# Mutating a minibinder against a macro domain

The target is a macro domain-containing protein from Alphaproteobacteria.

Target sequence: MTHKNAPDKTHAIKITLSDITTLDVDAIVNAANEALLPGGGVCGAIHHAAGPELTNACRPLAPCPTGEARITPGFNLKAKFVIHTVGPVWHGGTQGEADLLASCYRQSILLAVENNLASVAFPAISTGIFGYPEDQAAKIAVSTICELTGELAQMPQIYLCCFSPLARQHIEAACQNYASK

Starting binder sequence: MSYFYSFDDAEDAREELEGYREAARNGLLTKEDLELQLEFMEDDGAPKEFIEKFKELIREVFR

Predicted structure:
């Protein structure tokens, strides 16, 4: 791996292989749907762990367009807040999916800064039933977070919470690729 | 990787539908909530088979 003299901003990212609903952070991010309903996967797990008040708090905030984010209390979660963001459905990469996915990370982090949060944990966004290729999604997550680290005076500690060892490998590869530039 | 929509795995699709069904049967979701999500799924190009099962779910819960 080749490094230039510029600071390695990938050290701003901590990678964890754990259940996001158990994390003691200021906010966890929900990979949400546009109606902000409890579906399956990580979204269903977050609503289940937070309790029914989360579902009720989401209703007046819907719809949440793709690429946008909304914030609610965490209710029964250890996390103080949930940031709900809606990633793009993958249609082959020609419909602005990369920009929309980057917007999810940017808008979520800006909400965290606005609310003075010190830490934010992200699941994989758009890589489940929405179909975004894991390696490409990982590159977008890492580059967006690292760019924001350079732009924001008070960047929260970012965790990328991986579902599997393969997902972790994609994030690690994305970090290595970013650092080598 | 040319990967369009991830419902190639029937288990993932079933788990997604069960999440909505469970929440609806527990009284967390209104018919209007699910109809809004259906509209977005159609606009997003969700697989036709999934859309039909989602419509059946709505009819089943709100008969």
């Amino acid at each position: 791996m080749t490094h230039k003299n510029a600071p390695d901003k990938t050290h701003a990212i901590k990678i964890t292989l754990s259940d996001i609903t158990t994390l003691d952070v200021d906010a966890i991010v929900n990979a949400a749907n546009e109606a902000l309903l409890p579906g399956g996967g990580v979204c269903g797990a977050i609503h289940h762990a937070a309790g029914p008040e989360l579902t009720n708090a989401c209703r007046p905030l819907a719809p949440c367009p793709t690429g946008e984010a909304r914030i609610t209390p965490g209710f029964n979660l250890k996390a103080k807040f949930v940031i709900h963001t809606v990633g793009p459905v993958w249609h082959g990469g020609t419909q602005g999916e990369a920009d929309l996915l980057a917007s999810c990370y940017r808008q979520s982090i800006l909400l965290a800064v606005e609310n003075n949060l010190a830490s934010v944990a992200f699941p994989a966004i758009s890589t489940g039933i929405f179909g975004y290729p894991e390696d490409q999604a990982a590159k977008i997550a890492v580059s967006t977070i690292c760019e924001l680290t350079g732009e924001l005076a008070q960047m929260p500690q970012i965790y990328l919470c991986c579902f599997s060892p393969l997902a972790r490998q994609h994030i690690e590869a994305a970090c290595q690729n970013y650092a080598s530039k | 990787m040319s990967y369009f929509y991830s419902f190639d795995d029937a288990e993932d699709a079933r788990e997604e539908l069960e999440g909505y069904r469970e929440a609806a049967r527990n009284g967390l979701l209104t018919k209007e909530d699910l109809e809004l999500q259906l509209e977005f799924m159609e606009d997003d190009g969700a697989p036709k088979e999934f859309i039909e099962k989602f419509k059946e779910l709505i009819r089943e819960v709100f008969r």

All structures and binding outcomes described here are computed, not measured.

## The binder's loops and flanking helices

Trial 1: What happens when the binder takes L29Q and D44L?

Prediction: The modelled interface deteriorates sharply, with no reliable binding mode. Gln29 puts a polar group where loop residue Leu29 rested against target Leu37 and Pro38, while Leu44 replaces a helix 2 aspartate near target Glu34 and Val89. Either mutation could be responsible, and the starting design remains the parent sequence.

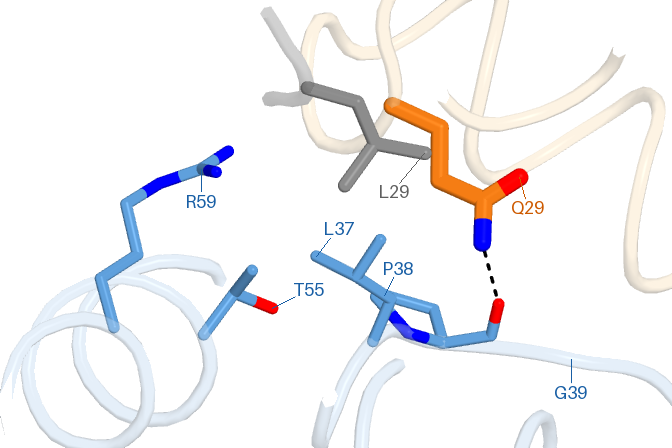
L29Q beside target Leu37, Pro38, Thr55 and Arg59, with the old side chain gray, the new one orange and target residues blue. Each close-up shows one of several predicted models, with close polar atoms joined by dashes; some don't hold up in repeat predictions, and the text doesn't count them.

Trial 2: How do M1K, D33I and F40N fare together?

Prediction: They are disfavored by the calculation and dropped. Ile33 cannot keep Asp33's salt bridge to target Arg59, and the binder docks differently, with Ile33 against target Phe130. Phe40 lay against target Glu34 and Pro63, whereas Asn40 meets Ile129 and hydrogen-bonds to the Gly40 backbone. Binder position 1 has little contact either way, so the helix 2 mutations are the likelier cause.

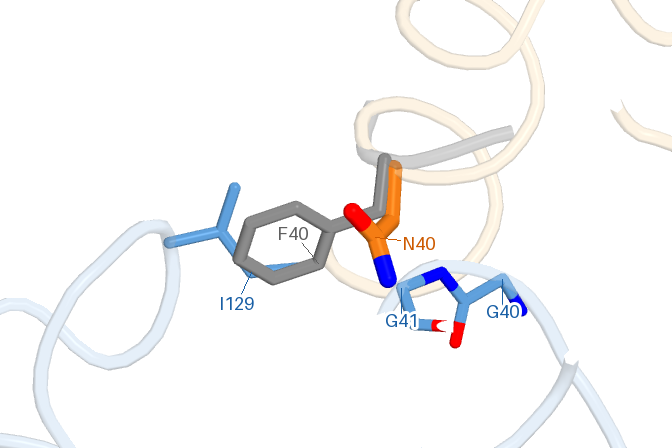
F40N near target Gly40, Gly41 and Ile129, with the old binder superimposed on the new pose.

Trial 3: What do Y3R and L29V do?

Prediction: The variant is expected to be a stronger binder and becomes the parent sequence. The contacts do not explain why. Arg3 gives up Tyr3's contact with target Gly131, and the smaller Val29 only grazes target Leu37 and Pro38. Some packing elsewhere also disappears, including that of binder Phe4 against target His91.

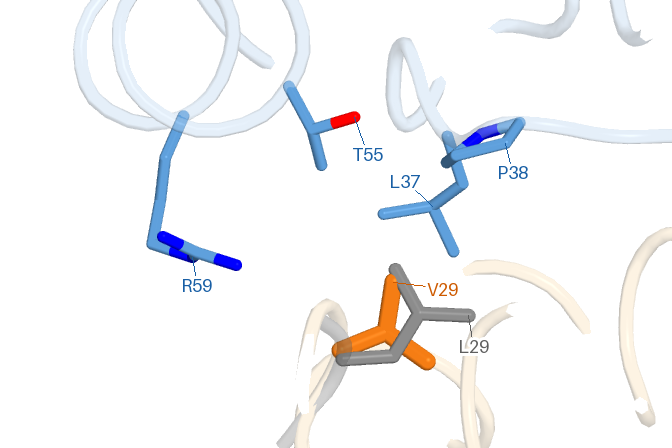
L29V with target Leu37, Pro38, Thr55 and Arg59.

Trial 4: How does the design respond to A13S, Y20F and D44M?

Prediction: The set is strongly disfavored by the calculation, so the parent sequence stands. Phe20 still covers target Leu37, Pro38 and Gly39, but lacks the hydroxyl that bonded Tyr20 to target Asn33. That loss may outweigh Met44's added packing against target Glu34 and Phe130, although the binder also shifts. Ser13, like Ala13, only brushes target Ile129.

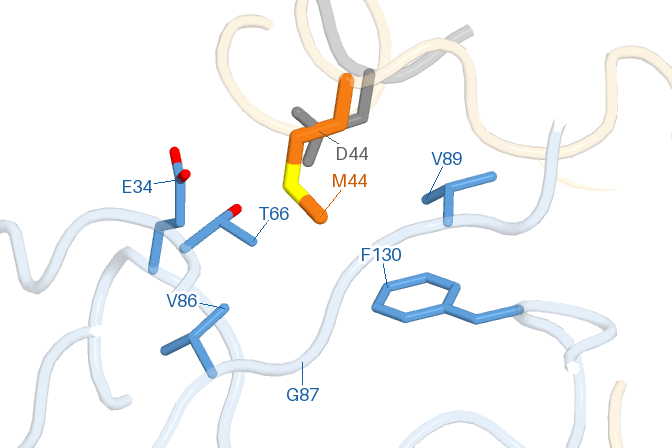
D44M among target Glu34, Thr66, Val89 and Phe130.

Trial 5: What follows from replacing two binder acids through E16S and D33N?

Prediction: A much weaker binder is expected, with no dependable placement, and neither mutation is kept. Serine is probably too short to reproduce Glu16's hydrogen bond to the target Gly40 backbone. Asn33 resembles aspartate in shape but lacks the charge for a salt bridge with target Arg59.

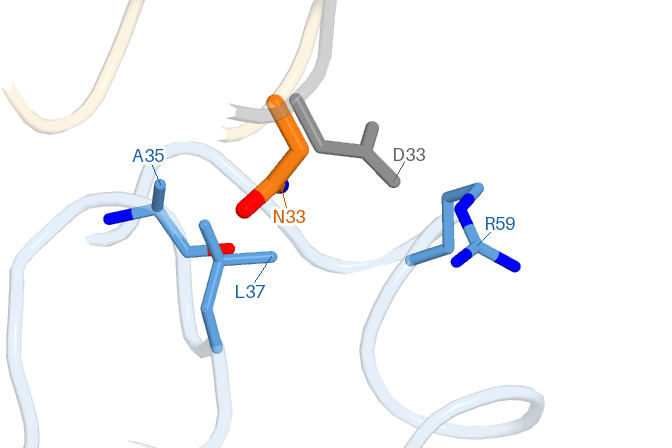
D33N near target Ala35, Leu37 and Arg59, with the variant overlaid on the earlier pose.

Trial 6: What is the effect of Y5A, A23I and D44T?

Prediction: The modelled interface deteriorates badly, leaving the binder's position uncertain and the parent sequence unchanged. Ala5 removes a ring that lay against target Ile129, and Ile23 adds bulk where alanine already met target Pro38. Thr44 removes a negative charge near target Glu34, but lost packing or crowding could mask any benefit.

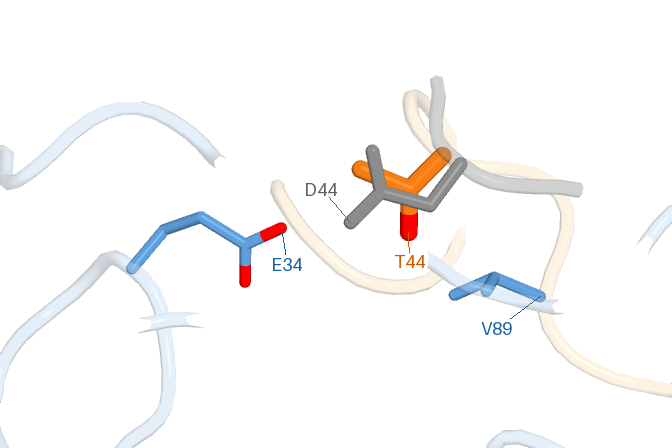
D44T beside target Glu34 and Val89.

## Helix 2 and the target surface around Ala35 and Arg59

Trial 7: What comes of introducing glutamates with D33E and Q37E?

Prediction: The pair is favored by the calculation and enters the parent sequence. Glu33 keeps the salt bridge to target Arg59 and now also packs against that residue, plausibly thanks to its extra methylene. Glu37 preserves glutamine's contacts with target Asn33 and Ala35, including the hydrogen bond to the Ala35 backbone. Binder Val29 and Phe40 also gain packing against target Pro38 and Ala35, respectively. Neither mutation can be credited alone.

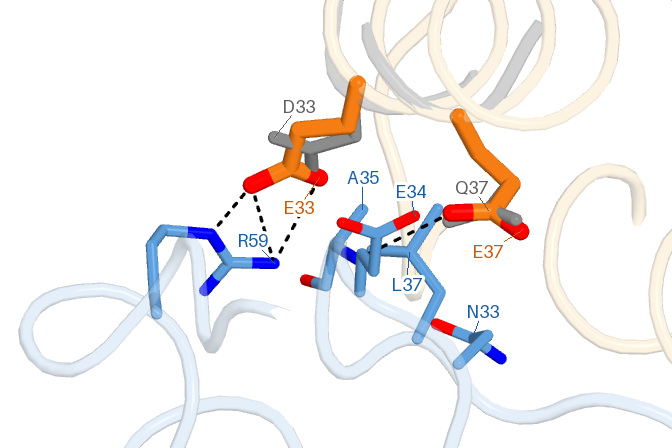
Q37E and D33E facing target Asn33, Ala35, Leu37 and Arg59.

Trial 8: Where do E37K and F40A lead?

Prediction: The result is expected to be a far weaker binder and is discarded. No convincing complex forms in the model. Lys37 reverses the charge of a residue that bonded to the target Ala35 backbone, and Ala40 strips away the ring covering target Glu34, Ala35 and Pro63. Helix 2 may thus lose neighboring footholds.

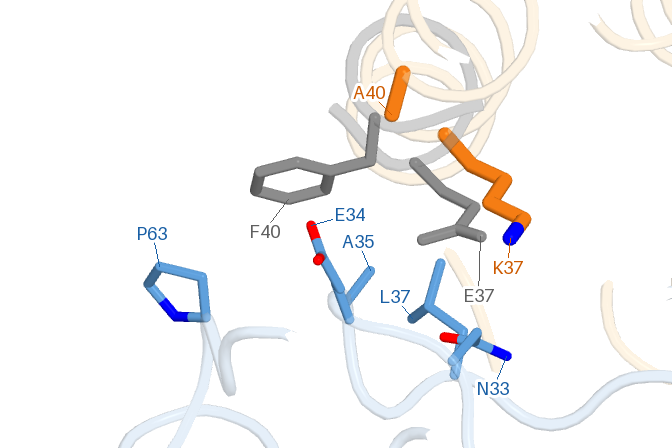
E37K and F40A with target Asn33, Glu34, Ala35 and Pro63.

Trial 9: What if L28E accompanies the reversion E33D?

Prediction: The calculation strongly disfavors this pair, which is not retained. Glu28 keeps leucine's contacts with target Pro52 and Arg59, reaches Pro38 and adds a hydrogen bond to Thr55. Asp33 holds its salt bridge to target Arg59 but no longer packs against it. These contacts hardly explain so large a setback, though partly burying the Glu28 charge may be costly.

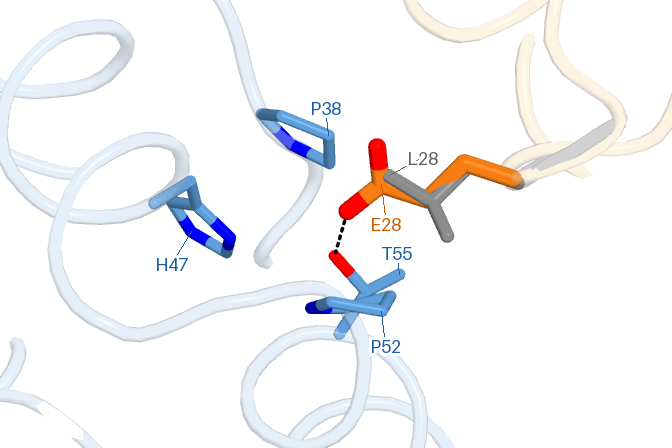
L28E among target Pro38, His47, Pro52 and Thr55.

## Contacts with the target's Gly40, His91 and Ile129 loops

Trial 10: How do L34W, D44M and G45E affect the complex?

Prediction: The modelled interface deteriorates severely, with no trustworthy arrangement, and the parent sequence stays. Binder Leu34 and Gly45 only skimmed target Leu37 and His91, respectively, while the Asp44 backbone bonded to His91. Tryptophan may be too bulky, or losing glycine's flexibility may distort the loop after helix 2. Met44's role cannot be separated.

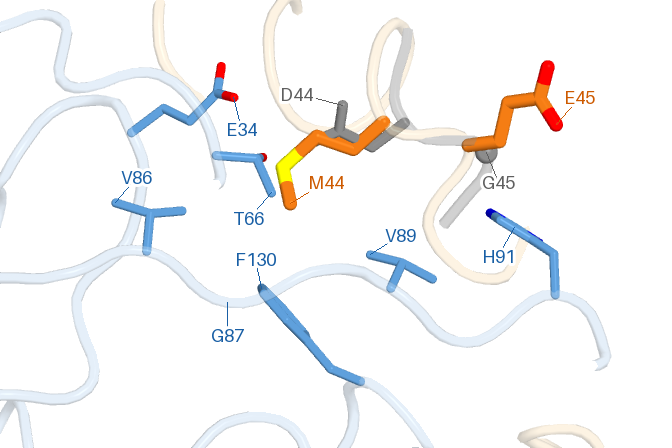
D44M and G45E near target Glu34, Val89, His91 and Phe130.

Trial 11: What about D12N with E33Y?

Prediction: This variant is expected to bind much more weakly and is set aside. Asp12 made only glancing contact with target Gly128 and Ile129, whereas Glu33 paired with target Arg59. Trading that salt bridge for a large neutral ring is the likelier reason the binder cannot be placed reliably.

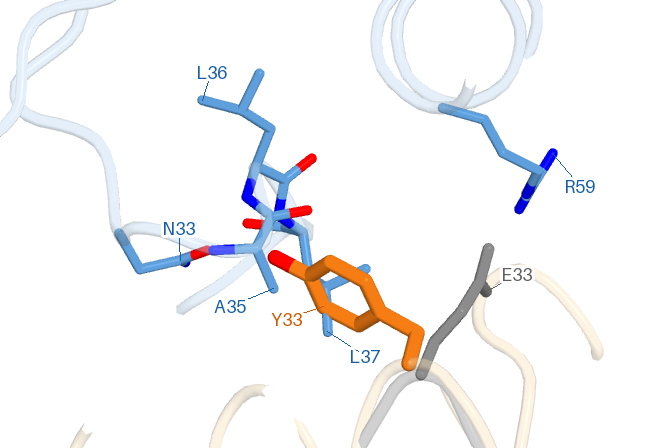
E33Y near target Ala35, Leu37 and Arg59, with the variant overlaid on the earlier pose.

Trial 12: What results from E16R, L34I and G45I?

Prediction: The combination is heavily disfavored by the calculation and left behind, having no well-defined binding mode. Arg16 puts a longer, oppositely charged side chain where glutamate fitted against target Gly40 and Ile129. Binder positions 34 and 45 had only marginal contacts, though a branched isoleucine replacing glycine could also strain the loop.

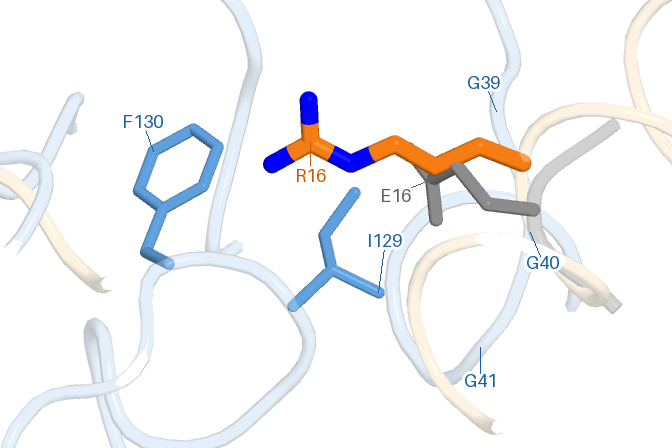
E16R near target Gly39, Gly40, Gly41 and Ile129, with the variant overlaid on the earlier pose.

## Along helix 2, from target Arg59 to Glu34

Trial 13: How does E33D fare alongside F40L?

Prediction: The modelled interface deteriorates greatly, so the parent sequence holds. Asp33 retains glutamate's contacts with target Leu37 and Arg59, and Leu40 still meets target Glu34 and Ala35 but misses Pro63. The binder shifts: its Leu36 gains target Ala35, while its Tyr20 loses Pro38 and its Val29 loses Leu37. The shorter acid may be a liability, since trial 9 shares it, but neither trial isolates it.

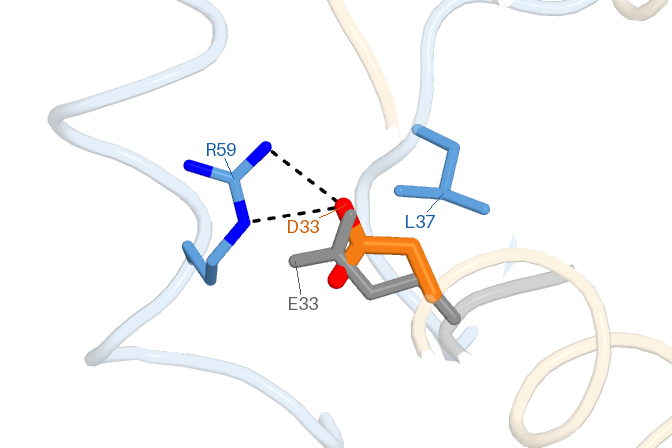
E33D beside target Leu37 and Arg59.

Trial 14: What changes with E15L and F40V?

Prediction: A far weaker binder is expected, without a credible docked position, and both mutations are dropped. Leucine's side chain cannot replace Glu15's hydrogen bond to the target Gly41 backbone. Valine, short and less suited to helices, probably covers little of Phe40's patch on target Glu34, Ala35 and Pro63.

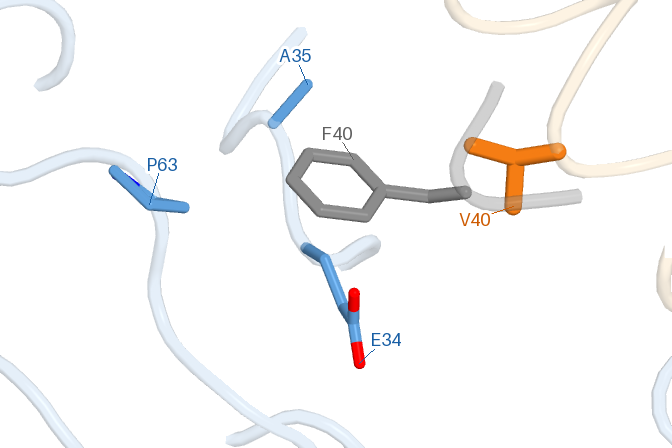
F40V with target Glu34, Ala35 and Pro63.

Trial 15: How does the binder respond to L28A and E33L?

Prediction: The calculation disfavors them by a wide margin and finds no secure fit, so neither carries forward. Ala28 trims the side chain that rested on target Pro52. Leu33 might suit the hydrophobic target Leu37, but it offers no charge to pair with Arg59.

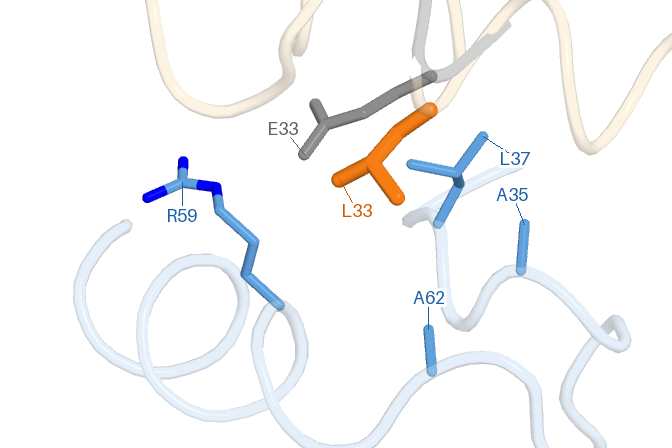
E33L near target Ala35, Leu37, Arg59 and Ala62, with the variant overlaid on the earlier pose.

Trial 16: What do F40L, D44R and A46M do together?

Prediction: The modelled interface improves, and all three mutations join the parent sequence. Asp44 held a like charge near target Glu34, whereas Arg44 forms a salt bridge with it. In a shifted pose, the arginine also hydrogen-bonds to target Thr66 and the Gly87 backbone, lies against Val89 and Phe130, and keeps its own backbone bond to His91. Met46 reaches target Val89, Ile129 and Phe130, where Ala46 had no lasting contact. Leu40 again misses target Pro63, so charge pairing and new hydrophobic packing plausibly drive the gain, in unknown shares.

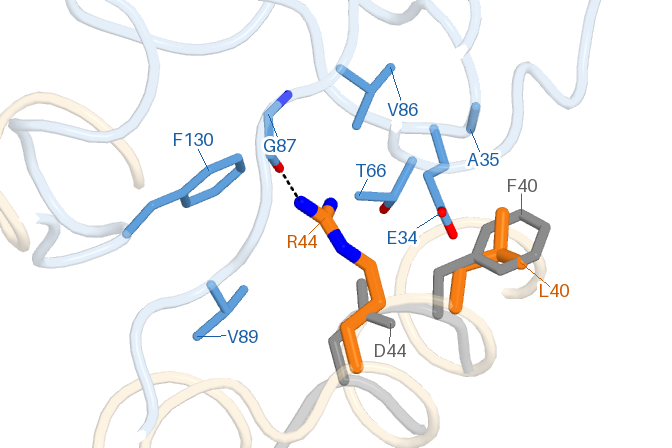
D44R and F40L among target Glu34, Ala35, Thr66, Gly87, Val89 and Phe130.

## The whole interface

The best design carries Y3R, L29V, D33E, Q37E, F40L, D44R and A46M. Its interface is modelled with confidence, and it is expected to be a much stronger binder than the starting design.

Final binder sequence: MSRFYSFDDAEDAREELEGYREAARNGLVTKEELELELELMEDRGMPKEFIEKFKELIREVFR

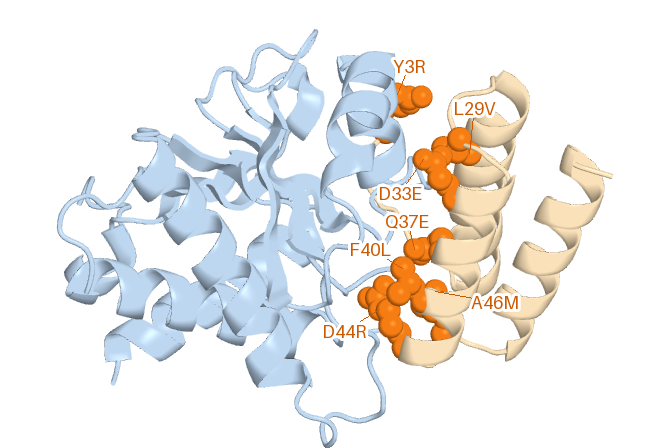
The final complex, with the target pale blue, the binder pale orange and side chains that differ from the start as orange spheres.

The predictions favor a helix 2 that complements the target's charges, with binder Glu33 facing Arg59 and binder Arg44 facing Glu34. Between them, Glu37 bonds to the target Ala35 backbone, and position 40 supplies a sizable hydrophobic side chain, leucine or phenylalanine. On helix 1, favored designs keep Glu16 and Tyr20 for hydrogen bonds to the target's Gly40 backbone and Asn33. Nonpolar binder residues complete the fit: Ala23 and Val29 at target Pro38, Leu28 at Pro52, and Met46 at Val89, Ile129 and Phe130.

Because every trial combines mutations, preferences at single positions remain inferences. With that caution, the predictions argue against neutralizing or shortening binder Glu33, placing small or polar residues at position 40, replacing Leu28 or Gly45, and giving up the hydrogen-bonding groups of Glu16 and Tyr20.